# Mutating a minibinder against a LAGLIDADG homing endonuclease domain

The target is a homing endonuclease LAGLIDADG domain-containing protein, and the sequence used here may be one domain of it. The site spans strands, loops and helices, and mixes many arginines and lysines with aliphatic and aromatic side chains.

Target sequence: MQCRIVNEIIGKKPRTLTATEASWLAGVIDGEGSVGLYDYGKEGRRVYIQMSNTNKKFVEYMKKIIGCGSNITRYEFHRSHKGRKPIYHYGLKGSARCYVVLKQILPYLIIKKDKTVKIIKEIEEKPFGRWKNATKEARQRQSQLIKKSWKNPIHRLNRLEGIRKYYTEVKA

The binder has 68 residues and four helices. Starting sequence: MKMSKGEIADFIDDYPGVSDELSDELVEVVENGNLTKAEKILALFDLYDQADPESKMFIGVVIEALAQ

Here is the predicted structure of the unmutated complex.
């Protein structure tokens, strides 16, 4: 059954972790990181793994070990930024990619083990998001639908430029 | 059809036609709680402008979905 979930990963797959890497990552997540589900109400859930830290090398190493996901730099959005250091953020989103990571670190988790077991079970019992419950053929159909939606490119480009102009004026 | 920001993020994650790096960047814009809707849309246009033609098609759809 886990083979089907792994086969549904689109794009760059997480690395296969060594025991040392998995143990280190579990410690980071237990102590500093976050794992969970965003519930968007009626129709959406989104699994995430994330960590923020003021040490850039720490956050960069997490991405290196996992092999995918994003690093961004954030600043606090308060009225004063006096004395502020940047905060570095690693994020991985999506049930399939997170599942692959969570399955590998689960044996080494202590604090977040029970929560992670529940998340893994929920992924295994329910289809991934409304887009990921489909076969490779269905995903290819999604890509083809996007391309087909551009069969009248002048019309679509005009609409996009209208949106750009509107929001440029709102921000100005 | 109107999509929530979470539905848009799932749509981006599931789409096979863009790189992982671009996919992650799009999701980070869409889900950034520190950005207004206008800021998100302008940031998506910055990504659109830098993208290859096939990726532009997808980002254009994302912009329209978020603008609704």
């Amino acid at each position: 059954m886990q083979c089907r979930i792994v086969n549904e990963i689109i794009g760059k797959k997480p690395r296969t972790l060594t025991a040392t890497e998995a143990s280190w990552l579990a410690g980071v997540i237990d102590g500093e990181g976050s794992v969970g589900l965003y519930d968007y109400g009626k129709e959406g859930r989104r699994v995430y793994i994330q960590m923020s830290n003021t040490n850039k090398k720490f956050v960069e190493y997490m991405k290196k070990i996992i092999g995918c996901g994003s690093n961004i730099t954030r600043y606090e959005f308060h009225r004063s930024h006096k004395g502020r250091k940047p905060i570095y953020h690693y994020g991985l989103k999506g049930s399939a990619r997170c599942y692959v990571v969570l399955k590998q670190i689960l044996p080494y988790l202590i604090i977040k083990k029970d929560k992670t077991v529940k998340i893994i079970k929920e992924i295994e019992e329910k289809p991934f998001g409304r887009w990921k419950n489909a076969t490779k053929e269905a995903r290819q159909r999604q890509s083809q639908l996007i391309k087909k939606s551009w069969k009248n490119p002048i019309h679509r480009l005009n609409r996009l430029e209208g949106i750009r102009k509107y929001y440029t004026e709102v921000k100005a | 059809m109107k999509m929530s920001k979470g539905e848009i993020a799932d749509f981006i994650d599931d789409y096979p036609g863009v790189s992982d790096e671009l996919s992650d960047e799009l999701v980070e814009v869409v889900e950034n709680g520190n950005l207004t809707k206008a800021e998100k849309i302008l940031a998506l246009f910055d990504l659109y402008d830098q993208a290859d033609p096939e990726s532009k098609m997808f980002i254009g759809v994302v912009i329209e979905a978020l603008a609704q």

All structures and outcomes here come from computation, and no affinity has been measured. Each step mutates the baseline, meaning the best design so far, and is compared with it. Mutations always refer to the binder.

Step 1. G6K/A9K/F45A/G60S is predicted to leave the binder holding the target far less tightly. In the starting design, binder F45 on helix 3 rests against target L160, I163 and R164, and binder A9 meets target R46. The two glycines only graze the target. The variant has no reliable pose, so its contacts are unknown. Losing the aromatic ring and placing lysines near an arginine are both plausible costs.

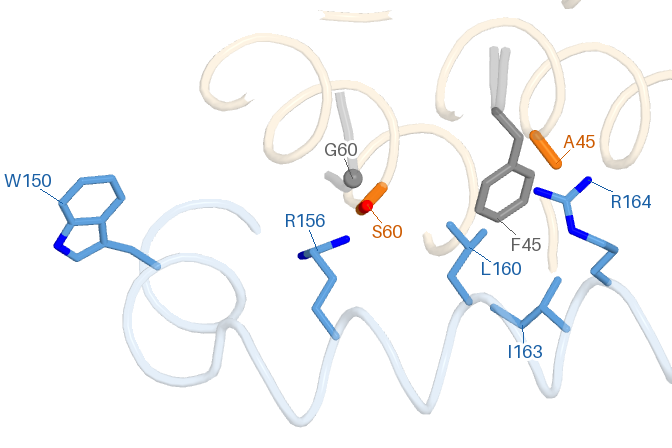
F45A and G60S near target W150, L160, I163 and R164, with old side chains in gray, new ones in orange and target residues in blue. In every panel, a dashed line is a polar contact in that particular model; the description keeps to bonds found in a majority of the models.

Step 2. For Y15F/F45V, the predicted direction of binding is sharply downward. Binder Y15, a loop residue lying against target S143 and I146, loses its hydroxyl, while position 45 trades its ring for a short branched group. Again the binder cannot be placed with confidence. Both steps so far remove F45, which suggests that it matters, though neither tests it alone.

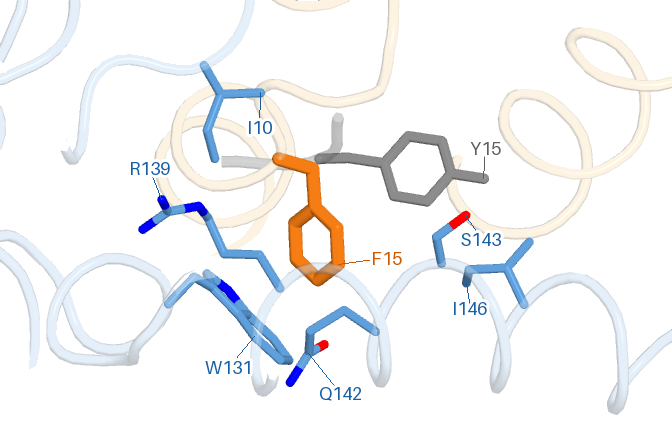
Y15F, laid onto the earlier design's pose, with target R139, Q142, S143 and I146.

Step 3. Against the target, the D20L/E28Q variant is predicted to perform on par with the baseline, which is retained. On helix 2, binder L20 touches target I10, where the aspartate met target G11 and K12. Binder Q28 gives up salt bridges to target R74 and K93, but stays against target I72 and hydrogen bonds to the target S70 backbone. The new contacts may offset the old, or these two charges may contribute little.

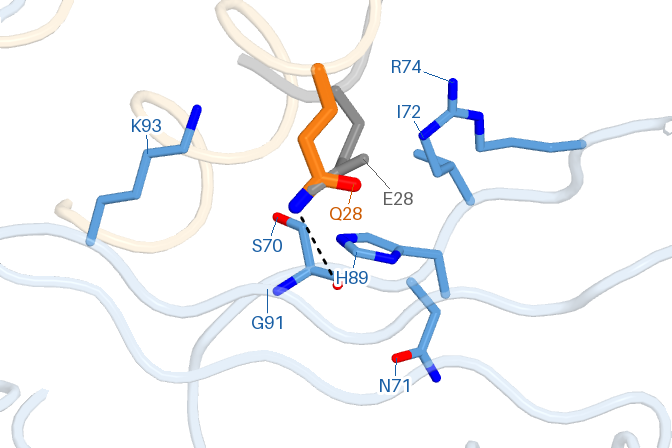
E28Q with target S70, I72, R74 and K93.

Step 4. The expected effect of S4T/P16E/V61Y/A65L on affinity is beneficial. On helix 4, binder Y61 keeps the valine's contact with target I146 and also reaches target Q142, packing against it and forming a hydrogen bond. A ring tipped with a hydroxyl plausibly suits this partly polar surface. Binder L65 just brushes target Q142, binder T4 makes no lasting contact, and loop position 16 moves from target R139 to G11. All four mutations enter the baseline, with their individual shares unresolved.

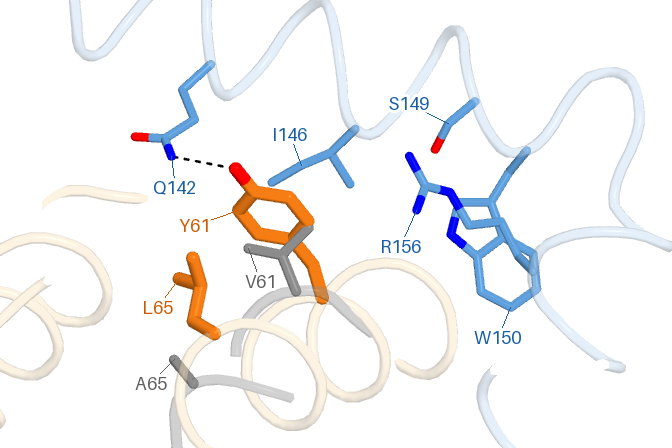
V61Y and A65L with target Q142, I146 and W150.

Step 5. D10F/E21Q/E31V/K56M probably loosens binding, according to the prediction. Binder F10 lies against target Y40, G44 and W131, but cannot keep the aspartate's salt bridges to target R46 and R130. E31V removes another bridge to target R46, and E21Q one to target K63. Binder M56 adds packing with target W150. Nonpolar contact seems a poor exchange for acids facing this basic region.

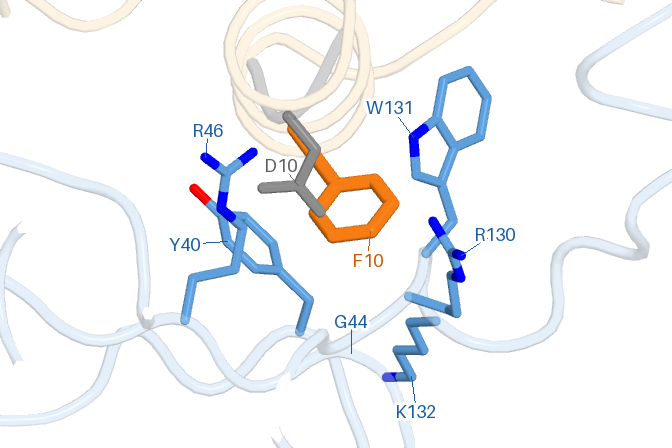
D10F with target Y40, G44, R46, R130 and W131.

Step 6. With D13S/E16M/L42G/M57F, predicted binding moves downward. Binder S13 lacks the aspartate's salt bridge to target R46, and glycine at 42 gives up nearly all of the leucine's packing with target Y167, T168 and K171. Position 16 shifts from target G11 to I10. Binder F57 touches target I146 and K147 as well as W150, but this wider contact apparently cannot cover the losses.

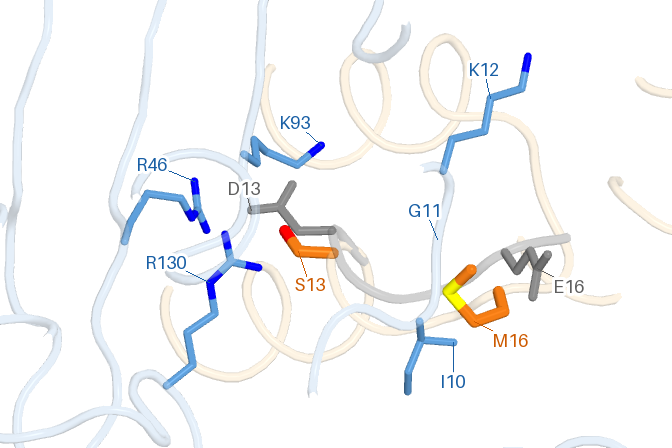
E16M and D13S with target I10, G11, R46 and K93.

Step 7. The E16K/I41S variant performs worse than the baseline in the modelled complex. Binder S41 still touches target Y167, though it offers less nonpolar surface than isoleucine. Position 16 moves from target G11 to I10, and binder V18 and D20 lose their hold on target K12. Reversing a charge beside a lysine-bearing target loop may be responsible, but the smaller residue at 41 could also contribute.

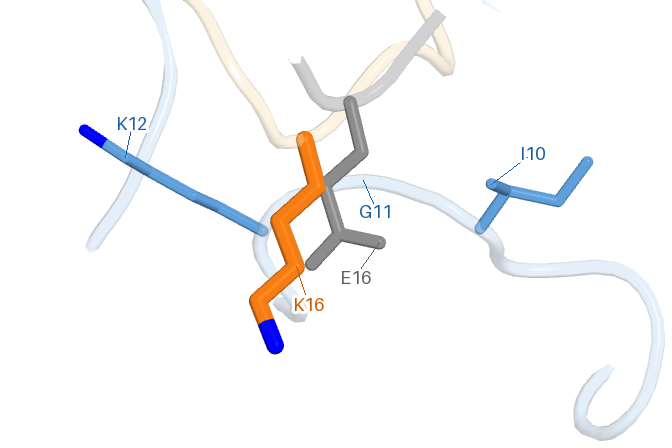
E16K with target I10, G11 and K12.

Step 8. The computed effect of M3W/F11T/E31Y/F45Q on affinity is detrimental. Binder T11 loses the phenylalanine's contacts with target W131, Q142 and I146. Binder Q45 keeps target R164 but leaves L160 and I163. Binder Y31 hydrogen bonds to the target E43 backbone and touches target R46 without the former salt bridge, while position 3 stays against target W131. The new rings do not appear to make up for those removed.

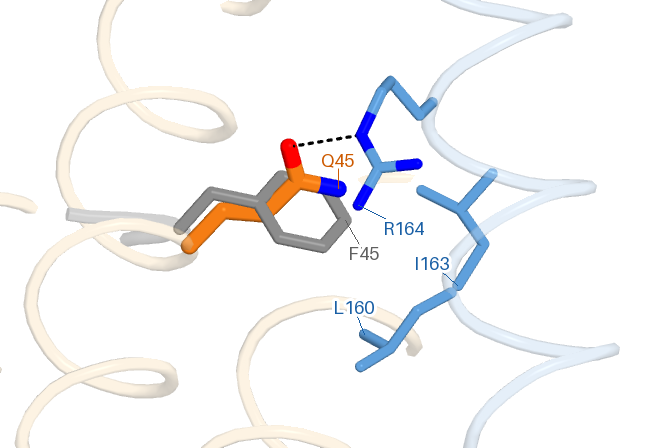
F45Q with target L160, I163 and R164.

Step 9. K5L/G6A is predicted to leave the binder gripping the target far more tightly. Neither position, at the start of helix 1, has a lasting contact beforehand. Now both backbones hydrogen bond to target E43, with the leucine packing against that residue and the alanine against target G44 and R46. Binder T4 also engages target E43, and binder A9 gains a backbone hydrogen bond to target R46, although some contacts with target G11, K12 and R139 are lost. Alanine favors a helix more than glycine does, so the pair may steady this end against the target strand. Both mutations join the baseline.

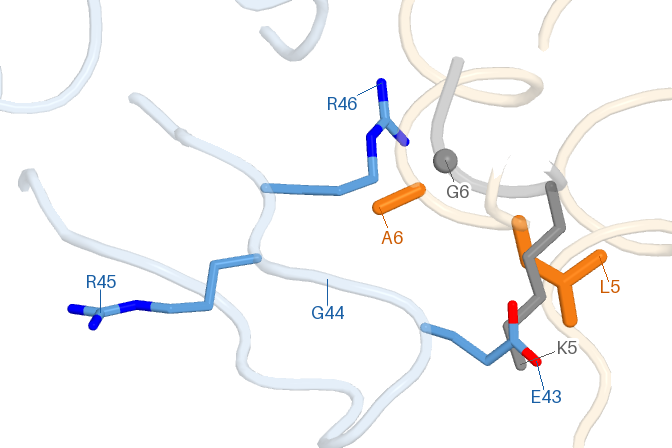
G6A and K5L with target E43, G44, R45 and R46.

Step 10. For D14S/E16N, computed binding heads steeply downward. In the baseline, binder D14 hydrogen bonds to the backbone of target S95, A96 and R97. These begin a helix, where exposed amide groups generally welcome a carboxylate. Binder S14 leaves that site and only skims target Q142, while binder N16 loses the glutamate's salt bridge to target R139. Loss of the helix cap is a likely cause, though the two mutations are not separated.

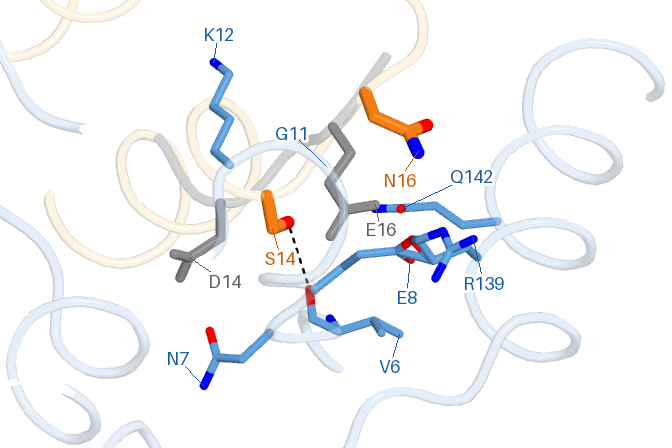
D14S and E16N with target G11, K12, R139 and Q142.

Step 11. Against the target, T4S/L5K/A6G/E16P is expected to perform about as well as the baseline, which stays. The pose shifts: binder S4 and K5 scarcely reach target E43, the binder G6 backbone bonds to target E43 and R130, and binder P16 meets target G11 in place of K13 and R139. Binder D10 switches its salt bridge from target R46 to R130. These four reversions leave only V61Y/A65L changed from the start, so that pair appears able to sustain the predicted gain, with helix 1 finding another workable seat.

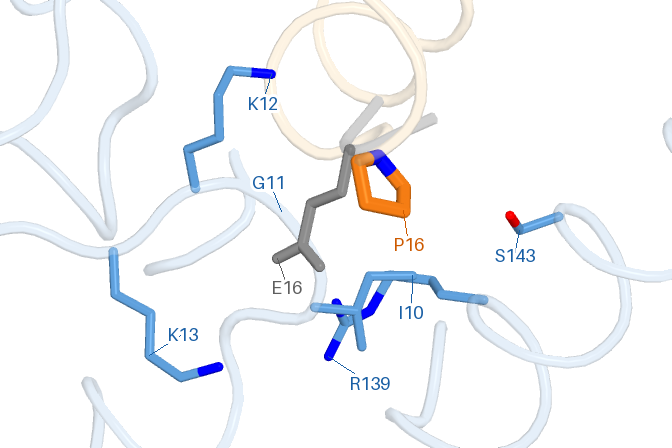
E16P with target G11, K12, K13 and R139.

Step 12. A6S/Y15D/A38V/E64D has a detrimental predicted effect on affinity. The pose shifts, and the start of helix 1 loses its hydrogen bonds to target E43. Binder D15 trades packing with target S143 and I146 for a salt bridge to target K147. The shorter binder D64 keeps target R159 and gains W150, but no longer reaches R156 or L160. Position 38 remains against target Y167. With several patches disturbed, no single cause stands out.

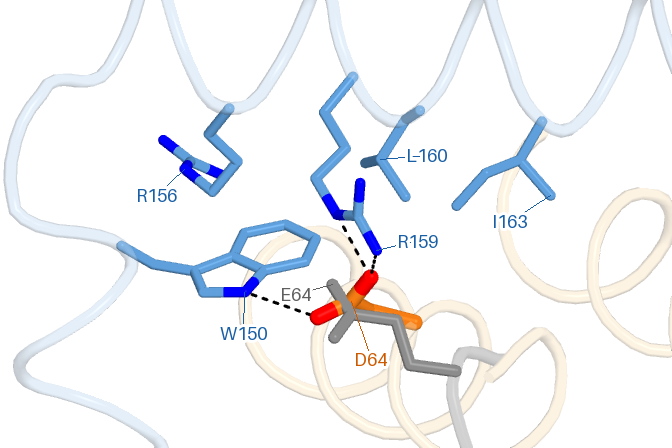
E64D with target W150, R156, R159 and L160.

Step 13. F45Q/I63W most likely weakens binding a great deal, as modelled. Binder Q45 withdraws from target L160 and I163 and hardly reaches R164. Binder W63 covers both of those aliphatic residues, where isoleucine met only target L160, yet a ring supplied from helix 4 does not seem to substitute for one at 45. Farther away, binder D10 loses its hydrogen bonds to target S95.

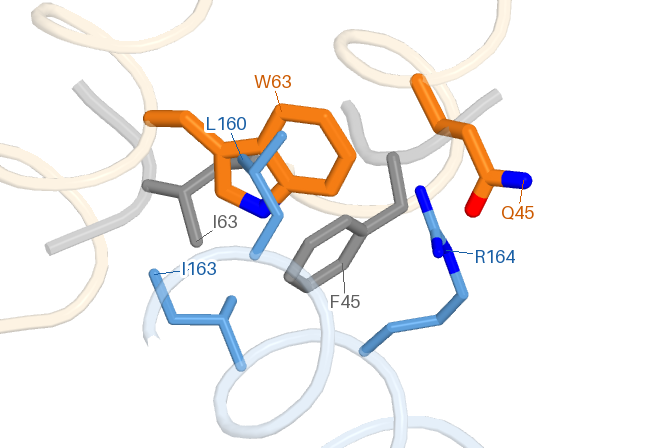
F45Q and I63W with target L160, I163 and R164.

Step 14. The direction of predicted binding for V18D/S19K/Y48W/E54D is strongly downward. Binder loop positions 18 and 19 lose their faint contact with target K12, and binder Y15 loses its backbone hydrogen bond to the same lysine. Binder W48 keeps target L160 and adds L157, while position 54 has no stable contact before or after. These modest changes do not explain so large a drop.

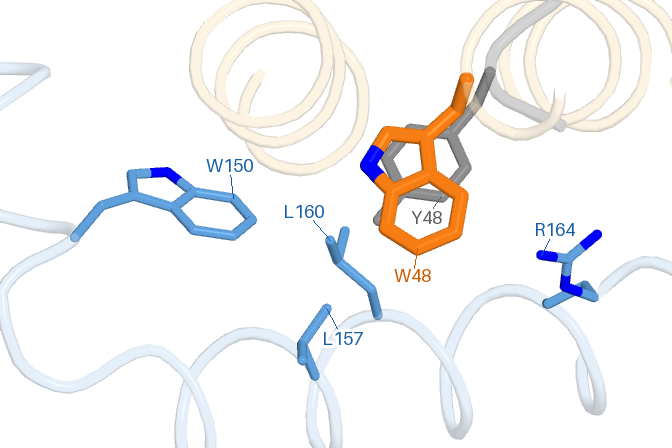
Y48W with target W150, L157, L160 and R164.

Step 15. The D13Q/D14E variant is computed to perform worse than the baseline. Binder Q13 replaces a salt bridge to target R46 with a hydrogen bond. Binder E14 keeps its charge and pairs with target R139, but abandons the backbone of target S95, A96 and R97. Together with step 10, this suggests that position 14 depends on aspartate's length as well as its charge, although a second mutation accompanies it each time.

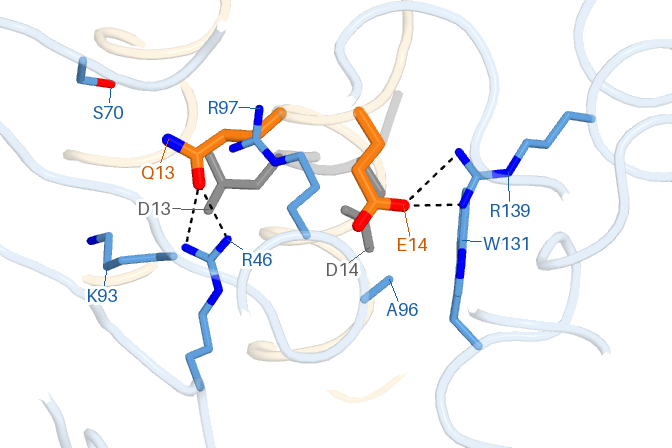
D14E and D13Q with target R46, A96, R97 and R139.

Step 16. The expected effect of S23K/L42Y/F45A/M57E on affinity is severely detrimental. In a shifted pose, binder A45 only grazes target I163, and binder Y42 retains target Y167 but not T168 or K171. Binder E57 leaves target W150 for a salt bridge with K151, and binder K23 loses the serine's hydrogen bond to target K12. Much of the nonpolar contact from helices 3 and 4 disappears together, which plausibly outweighs the new charge pair.

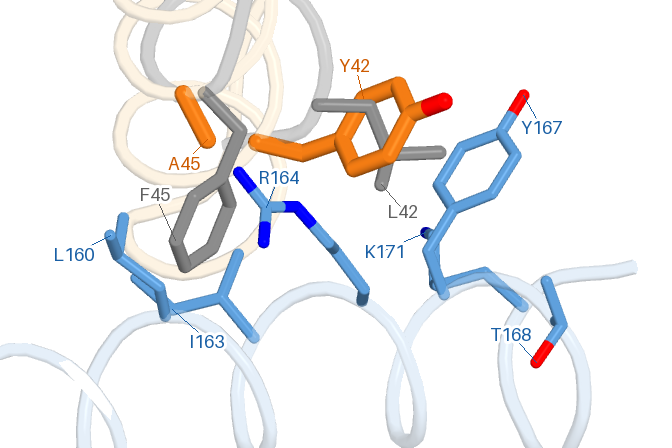
L42Y and F45A with target L160, I163, Y167, T168 and K171.

Step 17. A9E/F11L/D13L/L65A is predicted to leave the binder bound far less tightly. Binder E9 gains a salt bridge to target R46, but positions 10 and 13 lose theirs. Binder L13 also loses backbone hydrogen bonds to target K12 and R97, keeping only target K93. Binder L11 still meets target Q142 and I146, and position 65 remains without steady contact. The placement of the acids around target R46 appears to matter, since a new one nearby does not rescue the design.

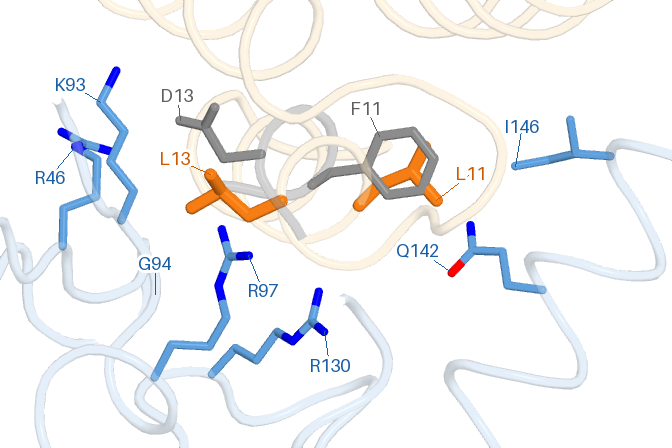
D13L and F11L with target R46, K93, R97, Q142 and I146.

The best design overall is the baseline from step 9, carrying S4T/K5L/G6A/P16E/V61Y/A65L. It is predicted to bind far better than the start, and its interface is modelled with confidence.

Final sequence: MKMTLAEIADFIDDYEGVSDELSDELVEVVENGNLTKAEKILALFDLYDQADPESKMFIGYVIELLAQ

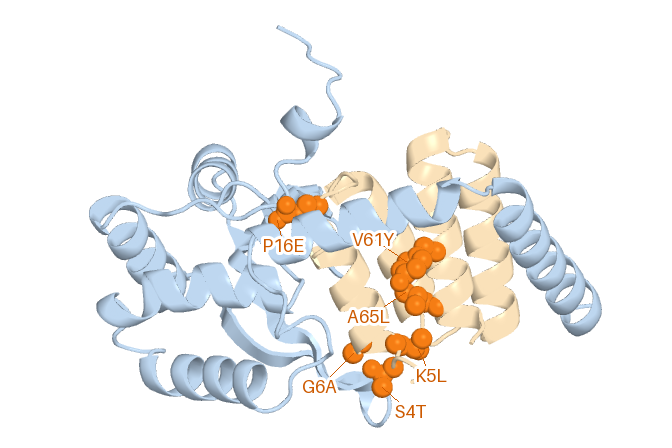
The final complex, with the target in pale blue, the binder in pale orange and side chains that differ from the start as orange spheres.

The predictions favor a binder that brings acids to the target's basic region and nonpolar side chains to its C-terminal helices. On the acidic side, binder D10, D13 and E31 gather around target R46, and binder D14 caps the helix beginning at target S95. On the nonpolar side, binder F45 sits against target L160, I163 and R164, and every variant replacing it fares worse. Binder L42 covers target Y167, T168 and K171, binder M57 meets target W150, and binder F11, Y15 and Y61 surround target I146. Nearby, the long acid at binder position 64 reaches both target R156 and R159.

The predictions also favor keeping Y61 and L65 together. Binder L5 and A6 help as a pair in the design where they arise, although positions 4, 5, 6 and 16 can revert jointly with little change. The changes to avoid are small or polar residues at 45, neutral replacements for the acids around target R46, serine or glutamate at 14, and trades of established packing for a new salt bridge. Because every step combines mutations, these preferences for single positions remain inferences.